Side-chain chemistry at a nanobody interface with a bacterial DUF4325 domain-containing protein

The site on this bacterial DUF4325 domain-containing protein posed a mixed chemical problem: its helices and loops set nonpolar side chains among hydroxyl groups and charges, which are costly to bury without a partner. Structures and outcomes here were computed, so every statement about binding rests on prediction rather than experiment.

Target sequence: MRIELKKFGNNLSSRPAGKEAYLSARAYILPKDKNEKVEIDFTGVDVLTPSWADEFLTPIKKEFGDNLVLLPSNNVTIKSTLEFLEEIK

Starting nanobody sequence: EVQLVESGGGLVQAGGSLRLFCAASGFTSPIETMAWLRQAPGKRREWVAMITADGLALYADSVKDRFTISRDNAKNTVSLQMNSLKPEDTAIYFCAAYAPDPSRGLRLRWHWGQGTQVTVSS

Folding the sequences together gives this model.
């Protein structure tokens, strides 16, 4: 399963928007089998903040563990946000 | 050794203002992003604001329009102007810098300060 985050927008910044995106993904996109791989594709995303990412990625990490795969990005806000979430666990 | 030192914390009445400062030293490469986090008693550490080297400023929803982050790249300093303060803003505020680790390759990582206390009374 690959999830293109650009489908939720180019500027992924607010906590309410991150929560709504997660609830939509849980209802219509995420596999029921927690052993299935879930790949996150950041292509086309201009901004990712810790607020949005914490509402969207954190619960997916809890559900899927090591089956959640974050695809690489050269975007500074994405790189710094992902490293930030790892540091504050 | 890299170091981040926060200052400007203190006690202030609700509706008041404070300006926090952070000085970064020991970095051998330009700092990509500087940020402020906070931790209130009994809560997780939360992101407050960040500012990239090219001046893109981003804010948590709870502080947007009340707080302003700014940086001086020549001095490696970041500040946080906090207006219209609320008791809910009471926390230890931490400065952070996203930069290469000078002791281990060139991989970017976050470096943290020790924090400064902000207390907002009603």
């Amino acid at each position: 399963m690959r999830i293109e985050l650009k489908k939720f927008g180019n500027n992924l910044s607010s906590r309410p928007a991150g929560k709504e995106a997660y609830l939509s993904a849980r209802a219509y996109i995420l596999p029921k089998d927690k052993n299935e791989k879930v790949e996150i594709d950041f292509t086309g995303v201009d901004v990712l903040t810790p607020s949005w990412a914490d509402e969207f990625l954190t619960p997916i990490k809890k559900e899927f563990g090591d089956n959640l795969v974050l695809l690489p990005s050269n975007n500074v806000t994405i790189k710094s946000t992902l490293e930030f979430l790892e540091e504050i666990k | 050794e890299v170091q981040l030192v926060e200052s400007g914390g203190g006690l202030v009445q609700a509706g008041g203002s404070l300006r926090l400062f952070c000085a970064a030293s020991g970095f051998t490469s330009p700092i990509e992003t500087m940020a402020w986090l906070r931790q209130a008693p009994g809560k997780r550490r939360e992101w407050v604001a960040m500012i990239t080297a090219d001046g893109l400023a981003l804010y948590a929803d709870s502080v947007k329009d009340r707080f302003t982050i700014s940086r001086d790249n020549a001095k490696n300093t970041v500040s946080l102007q906090m207006n219209s303060l609320k008791p809910e803003d009471t926390a230890i505020y931490f400065c952070a810098a996203y930069a290469p680790d000078p002791s281990r390759g060139l991989r970017l990582r976050w470096h943290w300060g020790q924090g400064t206390q902000v207390t907002v009374s009603s």

Numbering ran sequentially along each chain, without an antibody scheme. At the outset, the binder's framework set Trp47 against target Thr49, Pro50, Ser51 and Phe84, while binder Arg44 formed a salt bridge with target Asp54. Each round made one swap in the parent, the best design up to that point.

Round 1. L58I, in CDR2, scored below the parent. Binder Leu58 had lain against target Val47 and Thr49, whereas isoleucine kept only Val47. Branching closer to the backbone probably spoiled the fit across this loop.

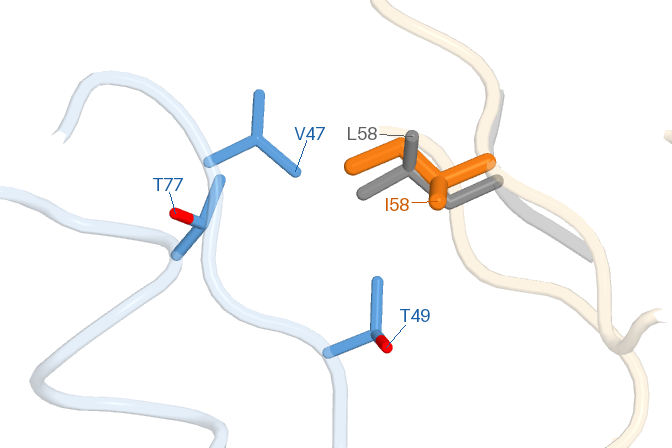
The L58I swap near target Val47, Thr49 and Thr77, with the old side chain gray, the new one orange and target residues blue. The close-ups each come from a single predicted structure, whose polar contacts are dashed; a bond that most other predictions lack is treated as absent in the text.

Round 2. The CDR1 swap E32Y also scored below the parent. Binder Glu32 had only grazed target Val76, and tyrosine rested against it more fully. The added contact did not explain the decline, though the bulky ring may have been awkward to accommodate.

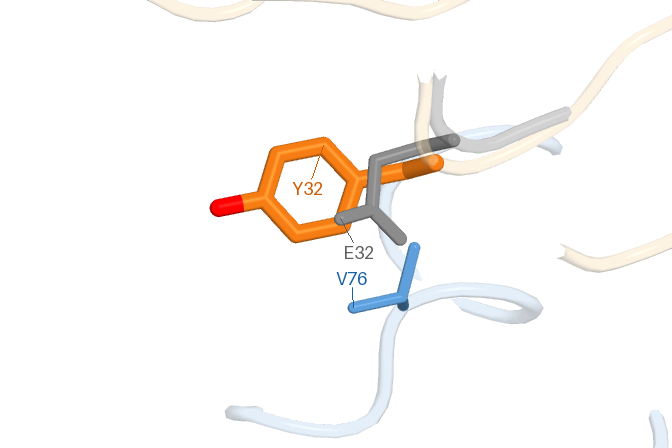
The E32Y swap beside target Val76.

Round 3. Y98F, in CDR3, scored above the parent and was carried forward. Both rings lay against target Lys79, Ser80 and Glu83. Since the tyrosine hydroxyl made no hydrogen bond to the target, removing it plausibly spared the cost of stripping water from a polar group.

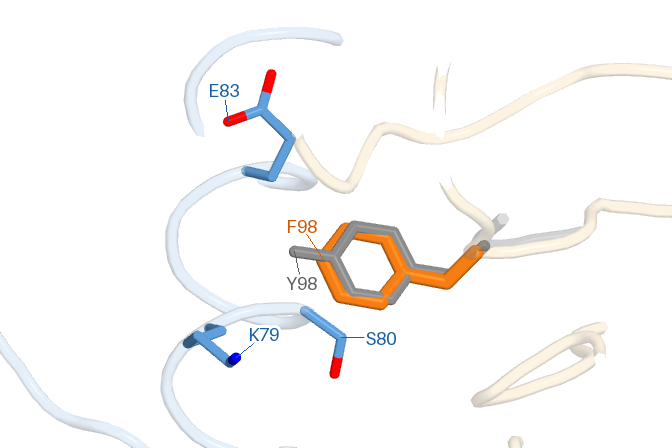
The Y98F swap with target Lys79, Ser80 and Glu83.

Round 4. With L58A, the design scored below the parent. Alanine lost target Val47 and only brushed Thr49, although binder Leu56 now leaned on Val47. Together with the isoleucine result, this suggested that leucine's reach to both target residues mattered.

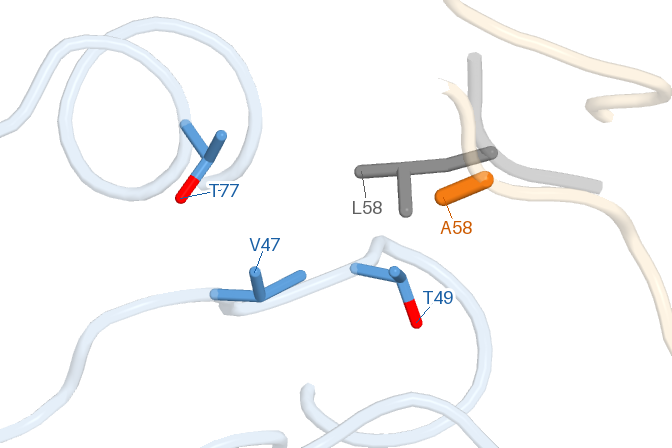
The L58A swap near target Val47, Thr49 and Thr77.

Round 5. F98E scored far below the parent. Glutamate gave up the ring's contacts with target Lys79 and Glu83, while it and binder Thr33 gained hydrogen bonds to target Ser80. These apparently could not repay the lost packing and the placement of a negative charge near Glu83.

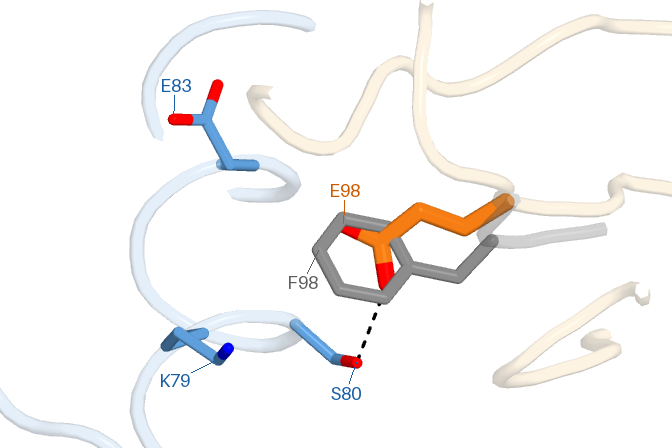
The F98E swap with target Lys79, Ser80 and Glu83.

Round 6. The CDR3 swap W110I scored far below the parent. Binder Trp110 had covered target Ser80, Glu83 and Phe84 and hydrogen-bonded to the Ser80 backbone. The variant could not be placed reliably on the target, so its contacts were unknown; a short, branched side chain may have fitted poorly.

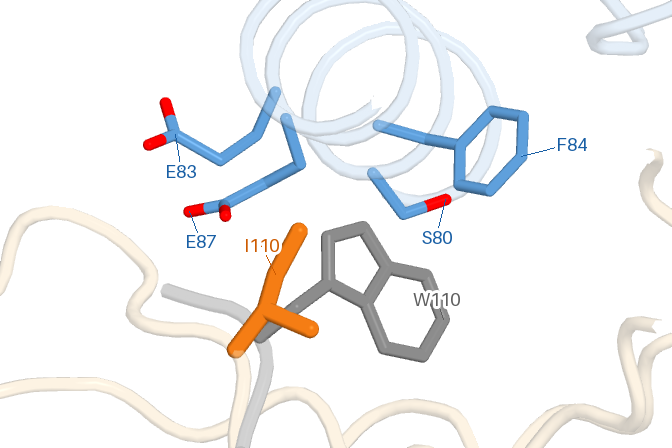
The W110I variant laid onto the parent's pose, with target Ser80, Glu83, Phe84 and Glu87.

Round 7. L56H, in CDR2, scored far below the parent. Leucine had lightly touched target Val47 and Thr77, but histidine found no lasting partner. Binder Glu32 also lost its contact with target Val76, as did binder Leu58 with target Thr49, suggesting a disturbance beyond the swapped position.

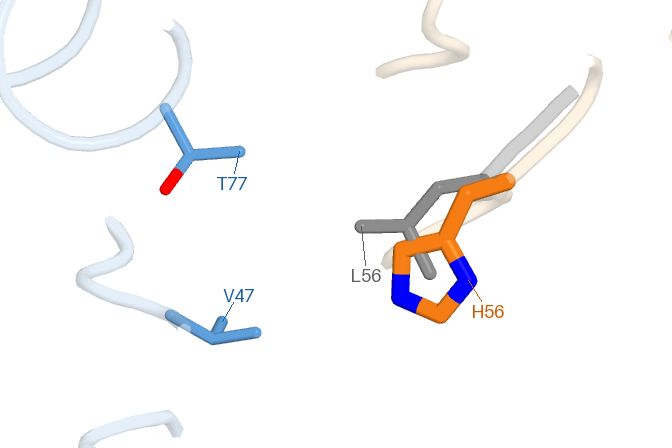
The L56H swap near target Val47 and Thr77.

Round 8. The design carrying T52N, also in CDR2, scored below the parent. Threonine's glancing contacts with target Val76 and Thr77 disappeared, although binder Phe98 gained contact with Val76. The more polar asparagine perhaps suited this partly nonpolar patch less well.

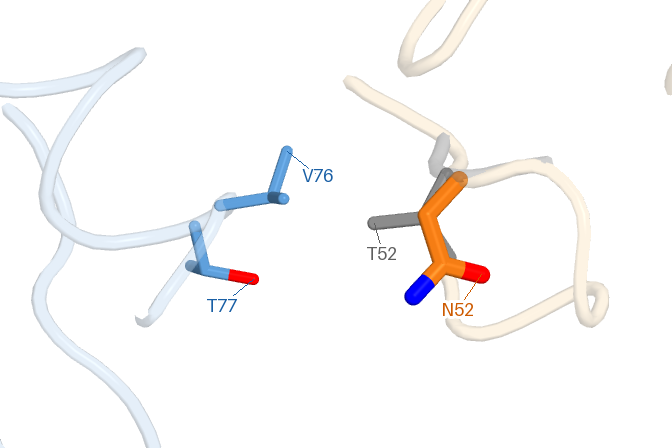
The T52N swap beside target Val76 and Thr77.

Round 9. F98I scored about level with the parent, which kept Phe98. Isoleucine retained only target Glu83, and binder Glu32 left target Val76. However, binder Thr33 gained a hydrogen bond to target Ser80 and binder Leu58 reached target Thr77, which may have compensated for the smaller nonpolar side chain.

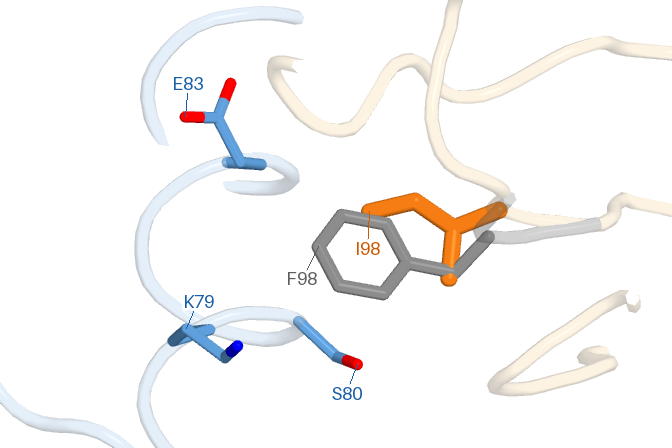
The F98I swap with target Lys79, Ser80 and Glu83.

Round 10. T33V, in CDR1, scored above the parent and was retained alongside Y98F. Threonine had scarcely reached target Val76, whereas valine settled against it. Exchanging a hydroxyl for a methyl preserved the shape and probably gave that nonpolar residue a better-matched neighbor.

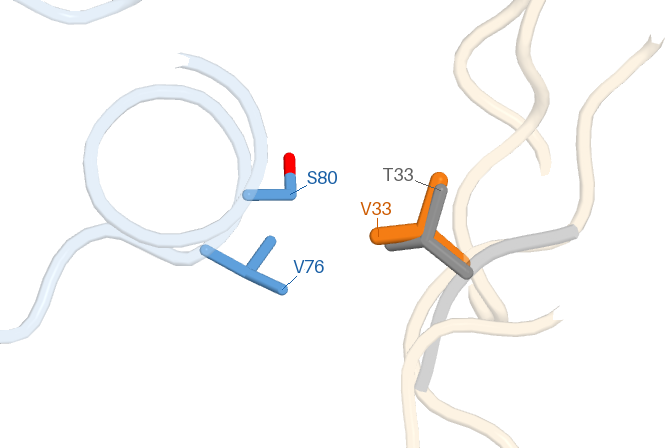
The T33V swap near target Val76 and Ser80.

Round 11. The CDR2 swap M50W scored far below the parent. Methionine had rested on target Pro50, and tryptophan added target Ser80 and Thr81. The wider contact did not account for the drop, but the rigid indole may have crowded the interface or shielded those hydroxyls from water.

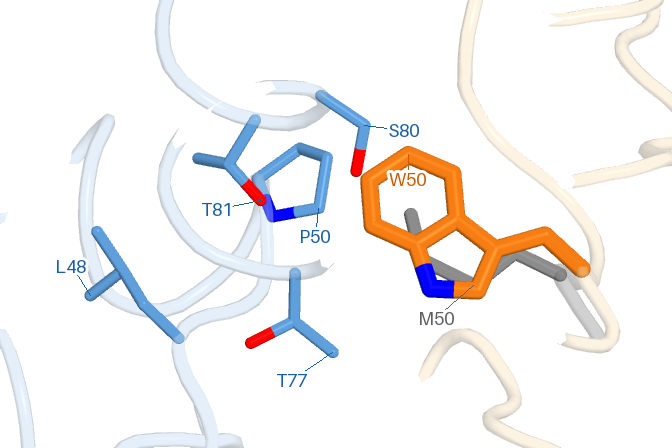
The M50W swap among target Leu48, Pro50, Thr77, Ser80 and Thr81.

Round 12. R109H, in CDR3, scored much like the parent and was not kept. Arginine had skimmed target Glu83 and Glu87, and histidine skimmed only Glu83. Despite these acidic neighbors, arginine had formed no salt bridge, so its charge probably contributed little.

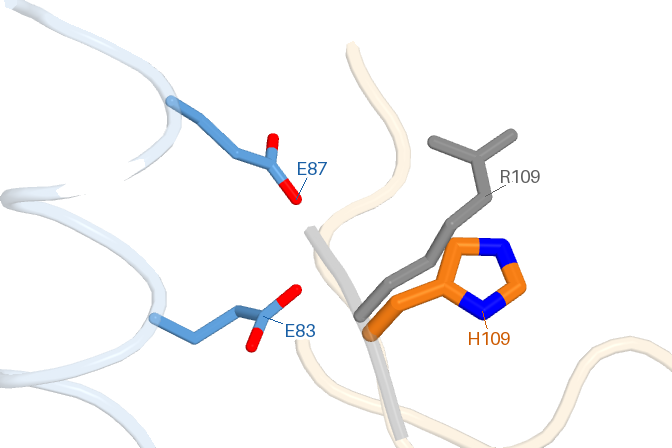
The R109H swap near target Glu83 and Glu87.

Round 13. With F98Q, the design scored far below the parent. Like glutamate, glutamine hydrogen-bonded to target Ser80 but lost Lys79 and Glu83. Because a neutral amide also fared badly while isoleucine was tolerated, polarity seemed a likelier cause than charge alone.

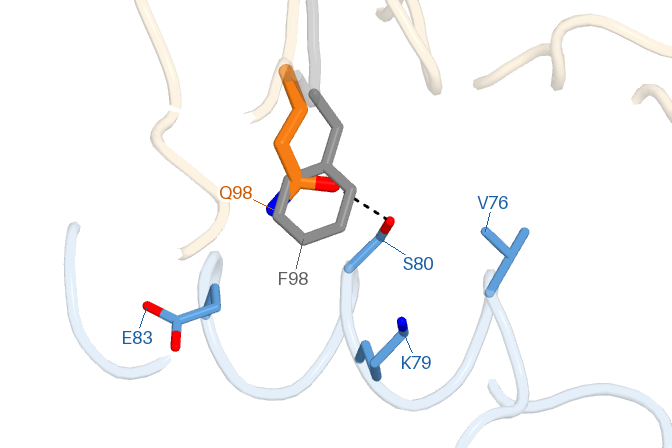
The F98Q swap with target Val76, Lys79, Ser80 and Glu83.

Round 14. G55Q, in CDR2, scored on a par with the parent, and glycine stayed. Neither residue held a persistent contact with the target, so the added side chain presumably remained in solvent.

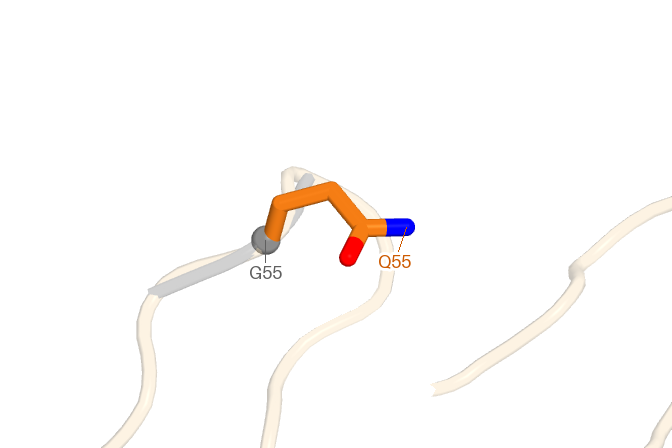
The G55Q swap, with no target residue close enough to be drawn.

Round 15. W110H scored about the same as the parent and was not adopted. Histidine hydrogen-bonded to target Glu87 but surrendered tryptophan's contacts with Ser80, Glu83 and Phe84. Gains elsewhere may have balanced this: binder Glu32 formed a salt bridge with target Lys79, and binder Val33 and Phe98 reached target Ser80 and Phe84, respectively.

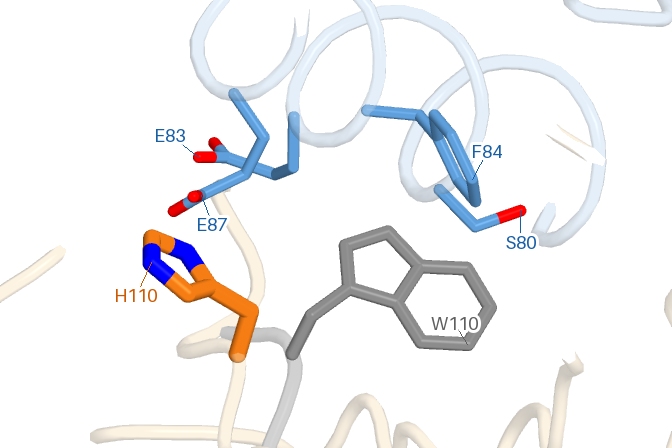
The W110H swap with target Ser80, Glu83, Phe84 and Glu87.

Round 16. The E32L variant scored level with the parent, so Glu32 remained. Both side chains lay against target Val76. The charge therefore seemed dispensable, and tyrosine's earlier decline more likely reflected its size or shape.

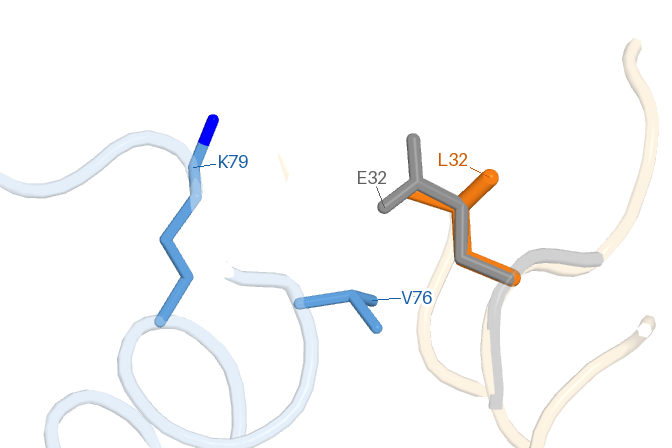
The E32L swap near target Val76 and Lys79.

Round 17. L56A scored below the parent. Alanine lost leucine's light contacts with target Val47 and Thr77, although binder Phe98 gained target Val76. As with histidine, the result implied that binder Leu56 mattered more than its slight contact suggested, perhaps by supporting its neighbors.

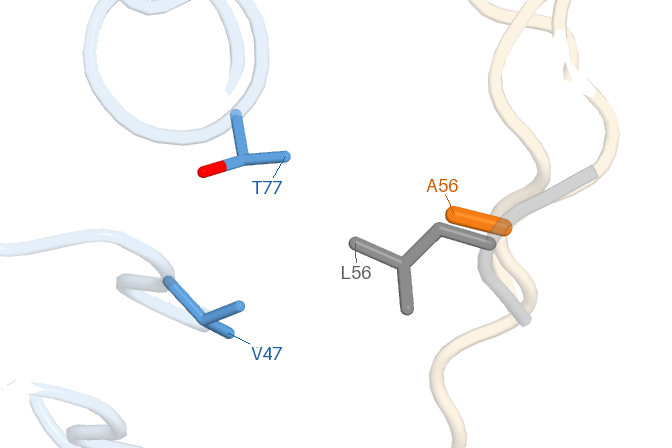
The L56A swap beside target Val47 and Thr77.

Round 18. W110M scored above the parent and was carried forward. Methionine stayed against target Phe84 and Glu87 but relinquished Ser80, Glu83 and tryptophan's hydrogen bonds, and binder Trp112 lost its Phe84 contact and Glu87 hydrogen bond. In exchange, binder Arg104 formed a salt bridge with target Glu83, the binder Leu106 backbone hydrogen-bonded to target Lys79, and binder Val33 reached Ser80. A flexible, unbranched side chain may have let CDR3 settle differently along the helix.

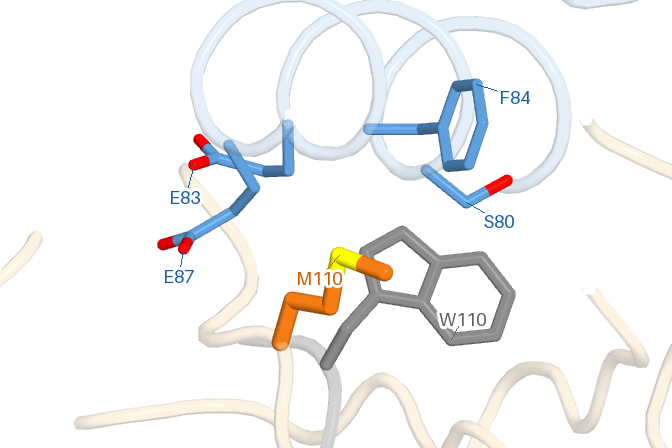
The W110M swap with target Ser80, Glu83, Phe84 and Glu87.

Round 19. V33Q scored below the parent. Glutamine kept valine's contacts with target Val76 and Ser80 and added a hydrogen bond to Ser80. Yet binder Arg44, Thr52 and Leu106 lost their respective links to target Asp54, Val76 and Lys79, suggesting that the longer, polar side chain shifted the binder.

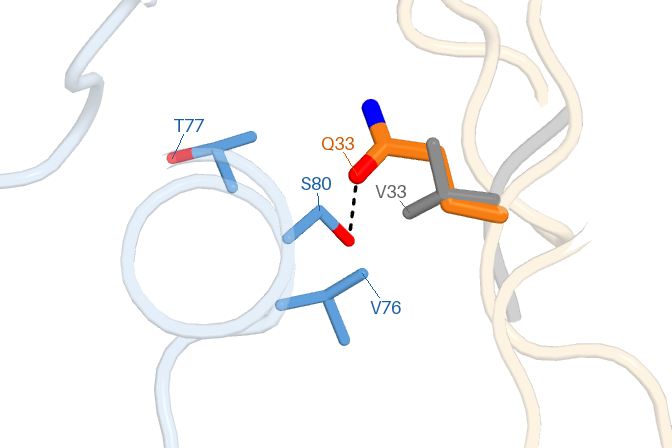
The V33Q swap near target Val76, Thr77 and Ser80.

The best design overall came from round 18 and combined T33V, Y98F and W110M. It scored far above the starting nanobody, and its interface was predicted with confidence.

Final sequence: EVQLVESGGGLVQAGGSLRLFCAASGFTSPIEVMAWLRQAPGKRREWVAMITADGLALYADSVKDRFTISRDNAKNTVSLQMNSLKPEDTAIYFCAAFAPDPSRGLRLRMHWGQGTQVTVSS

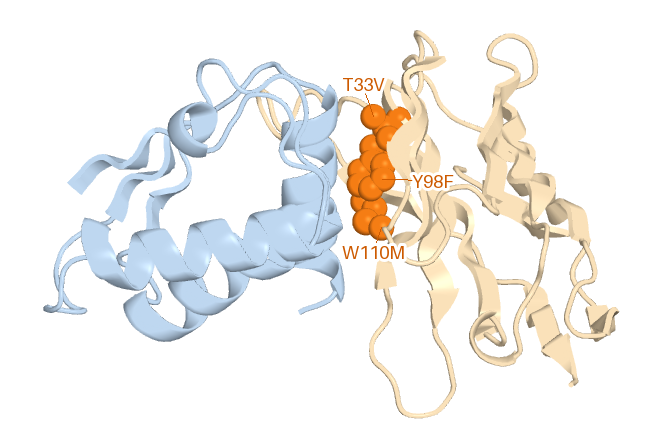
The whole final complex, with the target pale blue, the binder pale orange and side chains that differ from the start as orange spheres.

In the final model, the framework supplied a broad base that no swap tested. Binder Leu37 and Trp47 met target Phe84, while binder Arg44, Asp61 and Trp112 engaged target Asp54, the Arg15 backbone and Glu87, respectively. In CDR3, the likewise untested Arg104 and Arg107 formed salt bridges with target Glu83.

Among the tested binder positions, the predictions favored nonpolar side chains of fitting shape: valine at 33 against target Val76, phenylalanine or isoleucine at 98 beside target Glu83, and methionine at 110 against target Phe84 and Glu87. They also favored keeping binder Met50, Thr52, Leu56 and Leu58, and were indifferent to the swaps at 55 and 109. They disfavored polar residues at 33 and 98, even those that hydrogen-bonded to target Ser80, along with large rings at 32 and 50, histidine at 56, alanine at 56 or 58, and isoleucine at 58 or 110.